Client: The target is an ACT domain protein from an uncultured archaeon: METSVSKSNKSFPWTRVLVAIIEDRPNIIGPCCVVLGEGKINIASMHVGRIAEGRPQLMVLGIDQMVSDEIMKKFSSVPGVLSAKMVEL

The starting binder is a nanobody, numbered sequentially along its chain: QVQLQESGGGLVQAGGSLRLSCAASEHTGTIIIYGWFRQAPGKEREFVAAIEADVGTPYYADSVKGRFTISRDNAKRTQYLQMSSLKPEDTAVYYCAAWVVSRAGGGIELYKYWGQGTQVTVSS

Structure prediction before any mutation:
Amino acid sequence: METSVSKSNKSFPWTRVLVAIIEDRPNIIGPCCVVLGEGKINIASMHVGRIAEGRPQLMVLGIDQMVSDEIMKKFSSVPGVLSAKMVEL
Amino acid sequence: QVQLQESGGGLVQAGGSLRLSCAASEHTGTIIIYGWFRQAPGKEREFVAAIEADVGTPYYADSVKGRFTISRDNAKRTQYLQMSSLKPEDTAVYYCAAWVVSRAGGGIELYKYWGQGTQVTVSS
């Protein structure tokens, strides 16, 4: 009964995104996804936009829940991640 | 939809300075990156500078590092490009850009918007 309380299912859909600036090279996005998987974070959507060739890329992840400080630290520590933050929409 | 309006372009002597401004209309969604690009006649549009809207971390093309400074004022939804030590090769139409994250339908969308451009001419 308690596990069916709506606090895990009654959030505004897509009210939060993880916004990251990452280096424009391979082998960054995969490790980022692994870190989120360790935190059992479901990625509902992913957008990657190049600001300019040879410049950092913008990565926007639509997620179901807030990412803990522990997972944010791990995410930000992935080689090639230049910045990461949660943005409330 | 976001509309971007540049201002501050003009004619300046080499070694001079100009400050470009770019104001964003009231809009839904969240601006996450502001940017400046430029296009000289007969050349491709090239990156100049970008700034993360929230944290304020700037990024610059190598050709402008140390001479140009990008900044923003989130309360005014405005970004700025302070250009110093201008050279004739900086002559171009300067375009501001913004990357916006917003909800659309059942998901998250990332949009890129452009201004109309402002001419900067540096005379020798």

Where does it sit?

Consultant: On the target's strands, over a hydrophobic patch of Val17, Val19, Leu58, Val60, Val87 and Leu89. Target His47 and Lys85 flank it, along with a loop bearing Ile51, Arg55 and Pro56. All structures and outcomes here are computer predictions, with no binding measured.

Client: Binder Ile33 in CDR1 rests on target Leu58, and Leu110 in CDR3 on target His47, Leu58 and Val60. Would Ile33Thr/Leu110Ala make the binder better?

Consultant: Probably not; it looks far worse, and no reliable pose emerges. Both mutations remove hydrophobic bulk, probably leaving target Leu58 poorly covered.

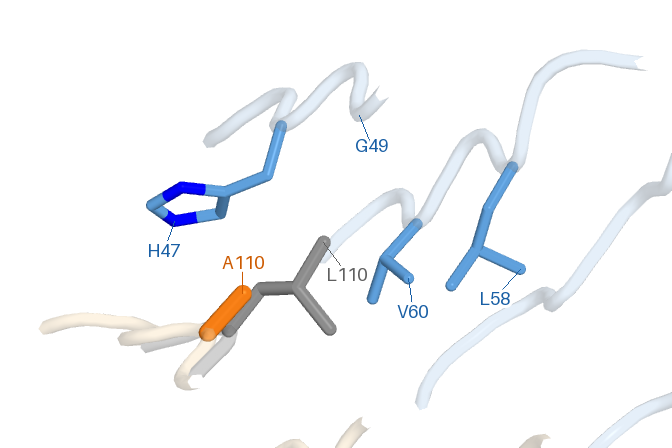
Leu110Ala overlaid on the earlier pose by target His47, Leu58 and Val60, with the old side chain gray, the new orange and the target blue. Only one of the repeated predictions is pictured each time, with dashes for its possible hydrogen bonds; the text goes by what most predictions agree on, which may be fewer bonds.

Client: Besides Leu110's contacts, binder Tyr59 lies against target Pro56, while Ala50 and Gly106 graze target Ile51 and Trp14. Could Ala50Ile/Tyr59Ser/Gly106Ser/Leu110Tyr cost the binder some grip?

Consultant: Yes, the predicted grip loosens, and the binder's placement is uncertain. Tyrosine may fit badly in leucine's spot, but any of the four could be responsible.

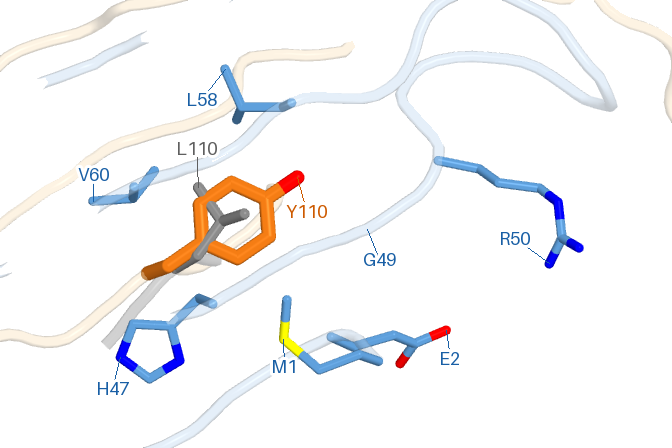
Leu110Tyr near target His47, Gly49, Leu58 and Val60.

Client: In CDR3, Trp99 covers target Ile51 and Leu58, and Gly107 brushes target Trp14. Is Trp99Leu/Gly107Trp a stronger or weaker binder than the running best?

Consultant: Much weaker, by prediction, with no dependable pose. Leucine may not replace the broad indole surface, and a bulky residue in place of glycine could strain the loop.

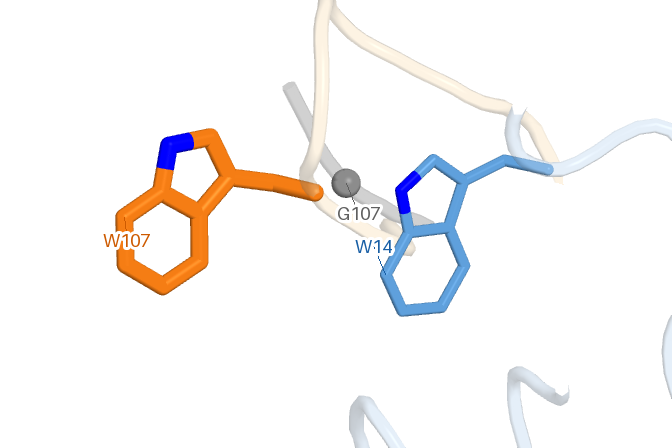
Gly107Trp overlaid on the earlier pose beside target Trp14.

Client: In CDR2, Glu52 leans on target Ile21 and hydrogen-bonds to target Ser83, while Val55 just reaches target Lys85. Is Glu52Tyr/Val55Ile likely to be harmful?

Consultant: Yes, likely harmful. The model cannot settle on a pose. Both side chains grow, so crowding at this edge is one possible cause.

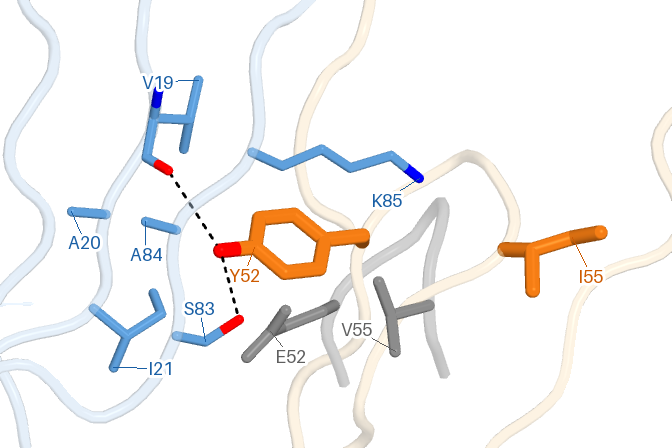
Glu52Tyr/Val55Ile near target Ile21, Ser83 and Lys85.

Client: Binder Ile33 and Leu110 share target Leu58, Glu52 bonds to target Ser83, and Glu109 skims target His47. Would Ile33Thr/Glu52Asn/Glu109Asp/Leu110Gln improve things?

Consultant: Probably not; it looks far worse and has no convincing pose. Polar groups at 33 and 110 would face hydrophobic side chains that cannot replace their hydrogen bonds to water, a plausible cost.

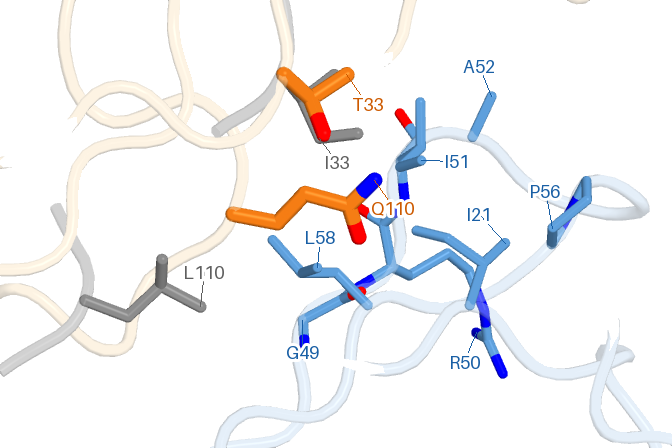
Leu110Gln/Ile33Thr overlaid on the earlier pose near target Ile51 and Leu58.

Client: Could Ile33Val/Tyr59Asn loosen the grip? The old residues touch target Leu58 and Pro56, respectively.

Consultant: No, the predicted grip tightens, and this becomes the running best. Val33 still meets target Leu58, while Asn59 keeps the Pro56 contact and adds a hydrogen bond to target Arg55. That bond may explain the gain, though the two mutations are not separated.

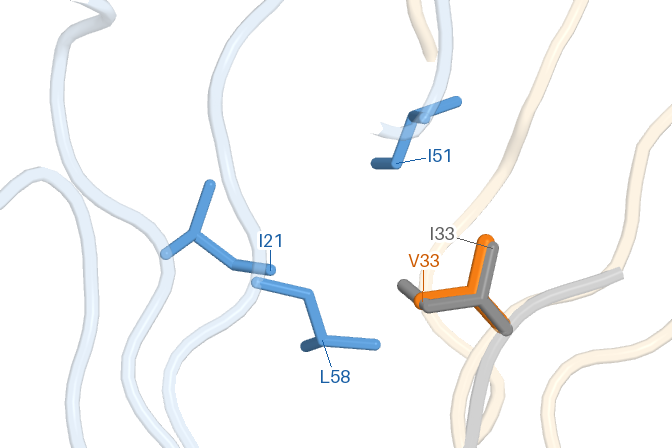
Ile33Val among target Ile21, Ile51 and Leu58.

Client: Binder Ile32 sits on target Val19 and Leu58, and Glu109 is marginal to target His47. Is Ile32Lys/Glu109Arg stronger or weaker than the running best?

Consultant: Weaker, in the model. Lys32 keeps those contacts and reaches target Val87, while Arg109 finds no steady partner. Binder Val33 gains target Ile51, but binder Thr30, Glu52 and Val101 lose target Val87, Ser83 and Val17, respectively. A charge on the hydrophobic patch may unsettle the fit.

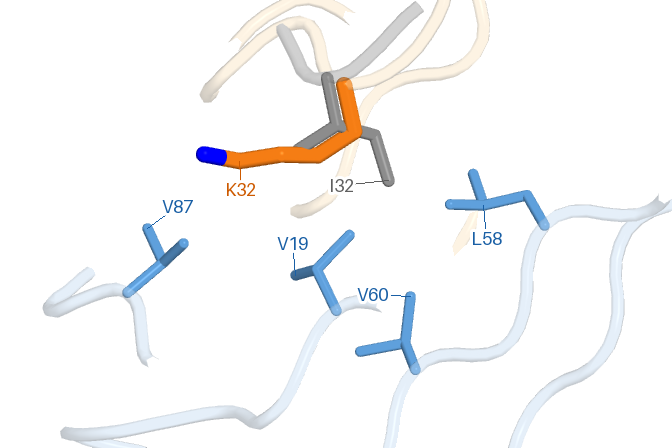
Ile32Lys by target Val19, Leu58, Val60 and Val87.

Client: Binder Thr30 touches target Val87. Binder Ile108 lies on target Trp14 and Val17, with a backbone hydrogen bond to target His47. Is Thr30Asn/Ile108Asp likely to hurt?

Consultant: Yes, likely very harmful, leaving no trustworthy pose. Aspartate could in principle keep the backbone bond, so the likelier problem is a carboxylate replacing hydrophobic packing. Asn30 may contribute too.

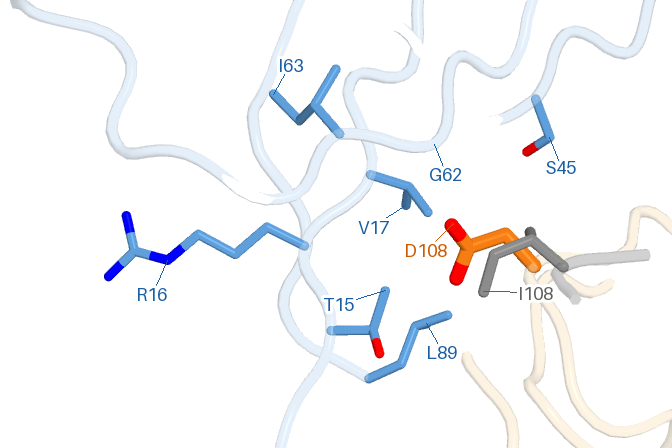
Ile108Asp near target Thr15, Val17 and Ser45.

Client: Would Thr30Val/Ser102Ala make it better? Thr30 has that contact with target Val87, and Ser102 has no lasting partner.

Consultant: Probably, yes, and both carry forward. Val30 now spans target Val87 and Leu89, and Ala102 lightly touches Leu89. Valine has threonine's shape with a methyl for the hydroxyl, which presumably suits this nonpolar corner.

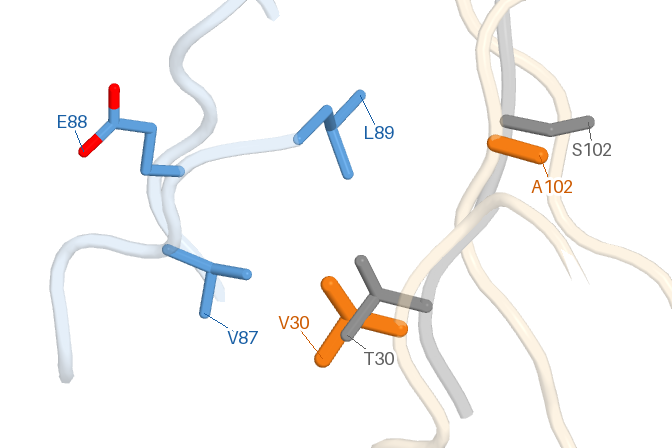
Thr30Val/Ser102Ala beside target Val87, Glu88 and Leu89.

Client: Binder Val101 nestles among target Val17, Val60 and Leu89, and Leu110 shares target Val60. Could Val101Phe/Leu110Glu cost some grip?

Consultant: Yes, the predicted grip loosens sharply, and no pose is credible. The ring may overfill valine's space, while glutamate would put a charge against target Leu58 and Val60.

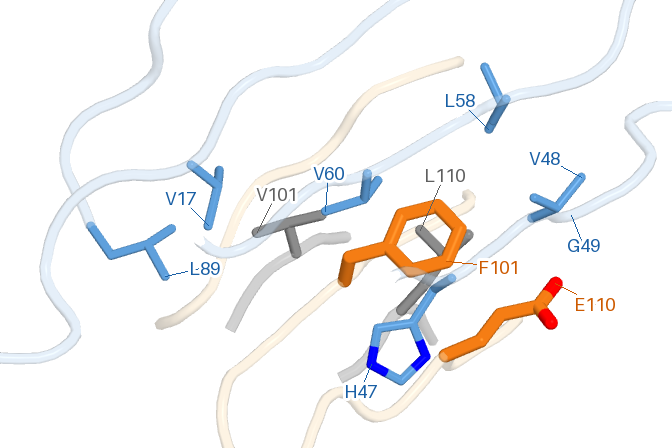
Val101Phe/Leu110Glu overlaid on the earlier pose by target Val17, Leu58, Val60 and Leu89.

Client: Binder Ile32, Val33 and Leu110 all meet target Leu58, and Glu52 contacts target Ile21 and Ser83. How does Ile32Val/Val33Ala/Glu52Gly/Leu110Ala compare with the running best?

Consultant: It is predicted to be much weaker, with its position unresolved. Every side chain shrinks, which probably hollows out the packing around target Leu58.

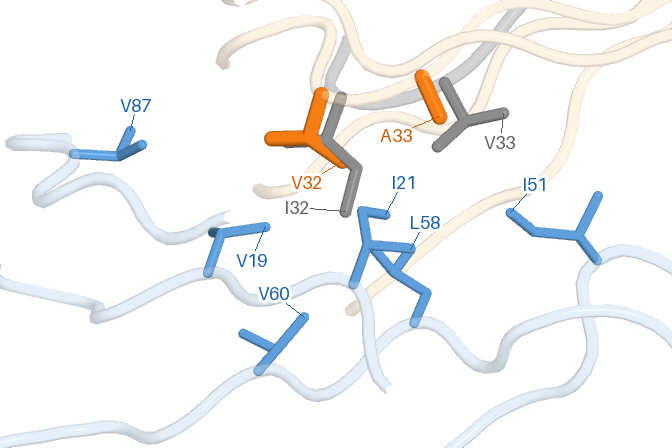
Ile32Val/Val33Ala near target Val19, Ile51 and Leu58.

Client: Take the same three residues around target Leu58, plus Gly107 at the fringe of target Trp14. Is Ile32Leu/Val33Ile/Gly107Lys/Leu110Phe likely to be harmful?

Consultant: Yes, likely harmful. Leu32 keeps its contacts, Ile33 adds target Ile51, Phe110 adds target Gly49, and Lys107 holds nothing steadily. However, binder Val101 loses target Val17 and Val60, and Val30 loses target Leu89. Extra bulk may prop the binder away from that side of the patch.

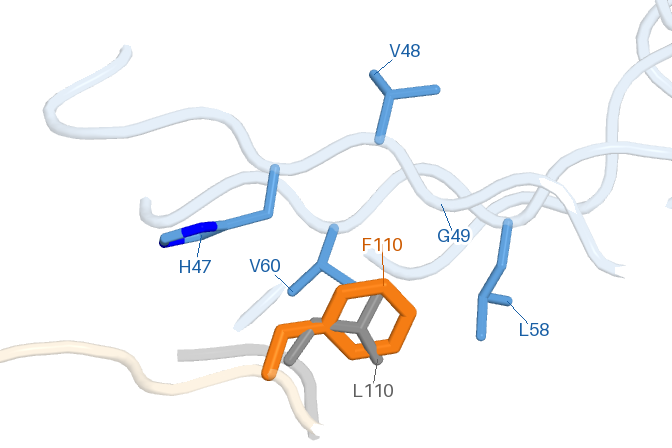
Leu110Phe by target His47, Gly49, Leu58 and Val60.

Client: Binder Asp54 forms a salt bridge with target Lys85, and Val101 sits among target Val17, Val60 and Leu89. Would Asp54Gln/Val101Leu help?

Consultant: Probably not; it looks worse. Gln54 touches target Lys85 and Val87 without the salt bridge. Leu101 keeps valine's partners, and binder Arg103 gains a hydrogen bond to target Leu89's backbone, but binder Glu52 loses target Ser83 and Leu110 loses target Val60. The missing charge pair or the larger residue at 101 could be the cause.

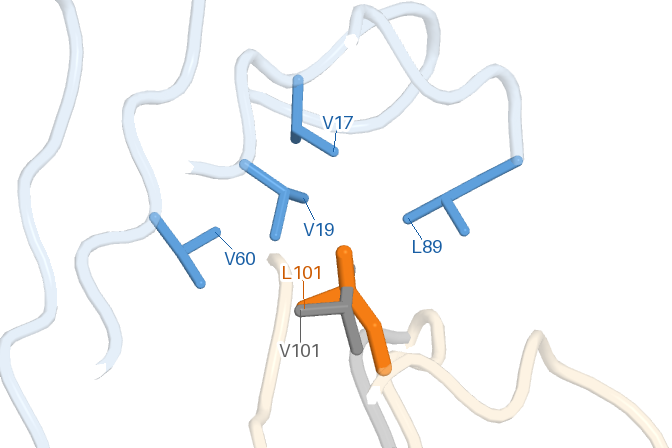
Val101Leu among target Val17, Val19, Val60 and Leu89.

Client: Binder Ala53 has no steady contact, Arg103 lies on target Leu89, and Gly107 and Glu109 graze target Trp14 and His47. Could Ala53Trp/Arg103Leu/Gly107Glu/Glu109Gly weaken the grip?

Consultant: No, the predicted grip tightens greatly, making this the running best. Trp53 covers target Val19, Lys85 and Val87, and Leu103 meets target Thr15 and Leu89. Glu107 only brushes target Lys7, and Gly109 target His47. Wider hydrophobic coverage plausibly outweighs losing binder Val30's contact with Leu89 and Glu52's bond to Ser83, though no single mutation can take the credit.

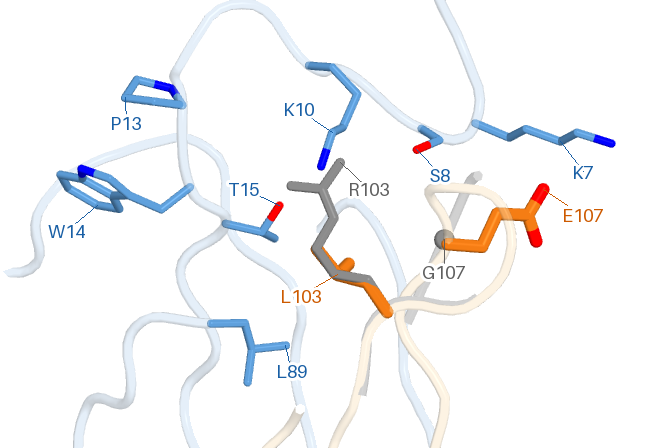
Arg103Leu/Gly107Glu near target Lys7, Trp14, Thr15 and Leu89.

Client: Binder Asn59 bonds to target Arg55, while Ala102, Gly109 and Lys112 skim target Leu89, His47 and Ile51. Is Asn59Tyr/Ala102Gly/Gly109Ala/Lys112Gln stronger or weaker?

Consultant: Weaker, by prediction. Tyr59 lies on target Ile21 and Pro56, and binder Leu110 regains target His47. Gly102 and Ala109 remain marginal, and Gln112 has no stable contact. Target Arg55 loses its hydrogen bonds from both position 59 and binder Tyr60's backbone, which supports a role for asparagine.

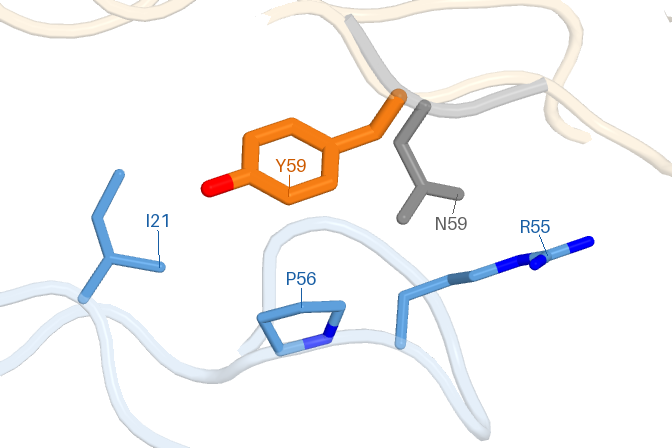
Asn59Tyr beside target Ile21, Arg55 and Pro56.

Client: Binder Trp99 covers target Ile51 and Leu58, Val101 and Leu110 share target Val60, and Ala102 grazes target Leu89. Is Trp99Met/Val101Glu/Ala102Trp/Leu110Val likely to do harm?

Consultant: Yes, likely severe harm, with no reliable pose. It would bury a charge at 101 while shrinking two neighbouring hydrophobic side chains, and either could disrupt CDR3's fit.

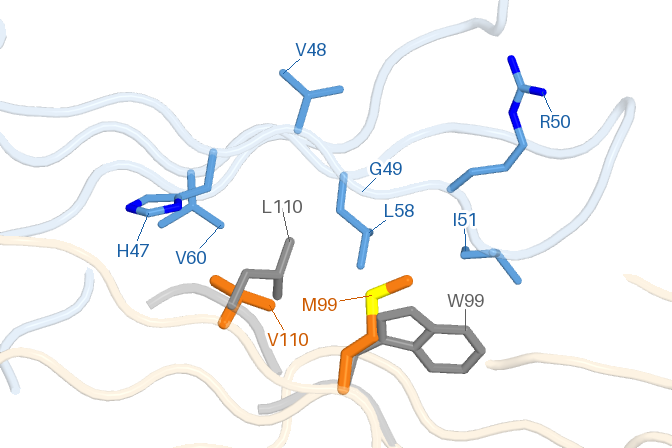
Trp99Met/Leu110Val overlaid on the earlier pose by target Ile51, Leu58 and Val60.

Client: Which design is best overall?

Consultant: The one carrying Thr30Val/Ile33Val/Ala53Trp/Tyr59Asn/Ser102Ala/Arg103Leu/Gly107Glu/Glu109Gly. It is predicted to be far better than the start, with a confidently modelled interface: QVQLQESGGGLVQAGGSLRLSCAASEHTGVIIVYGWFRQAPGKEREFVAAIEWDVGTPNYADSVKGRFTISRDNAKRTQYLQMSSLKPEDTAVYYCAAWVVALAGGEIGLYKYWGQGTQVTVSS

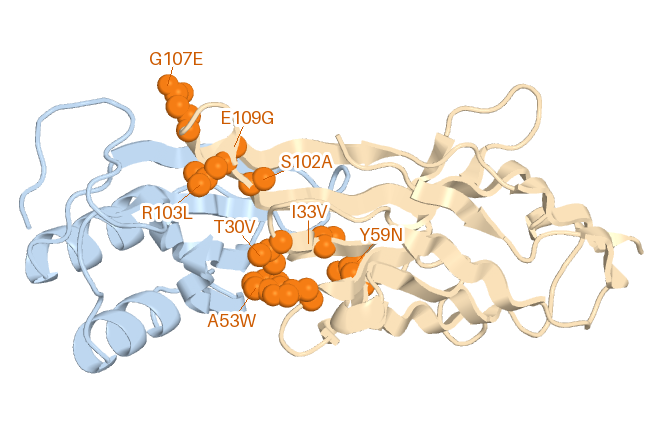
The final complex, with the target pale blue, the binder pale orange and the side chains that differ from the start as orange spheres.

Client: What does this target want from a binder?

Consultant: The predictions favor closely fitted hydrophobic side chains across its strands. Binder Ile32, Val33, Trp99 and Leu110 surround target Leu58, while Val101 and Ile108 cover target Val17. Binder Val30, Trp53 and Leu103 extend that cover over target Val87 and Leu89, and framework Phe37 and Phe47 meet the target's loop around Ala52.

Polar contacts are favored at the edges: binder Asp54 with target Lys85, Asn59 and the Tyr60 backbone with target Arg55, and the Ile108 backbone with target His47.

Because mutations come in groups, individual effects remain inferences. Still, the predictions argue against charges at binder positions 32, 101, 108 and 110, shrinking Trp99 or enlarging Val101. They also favor keeping Leu110, since every mutant that replaces it fares worse.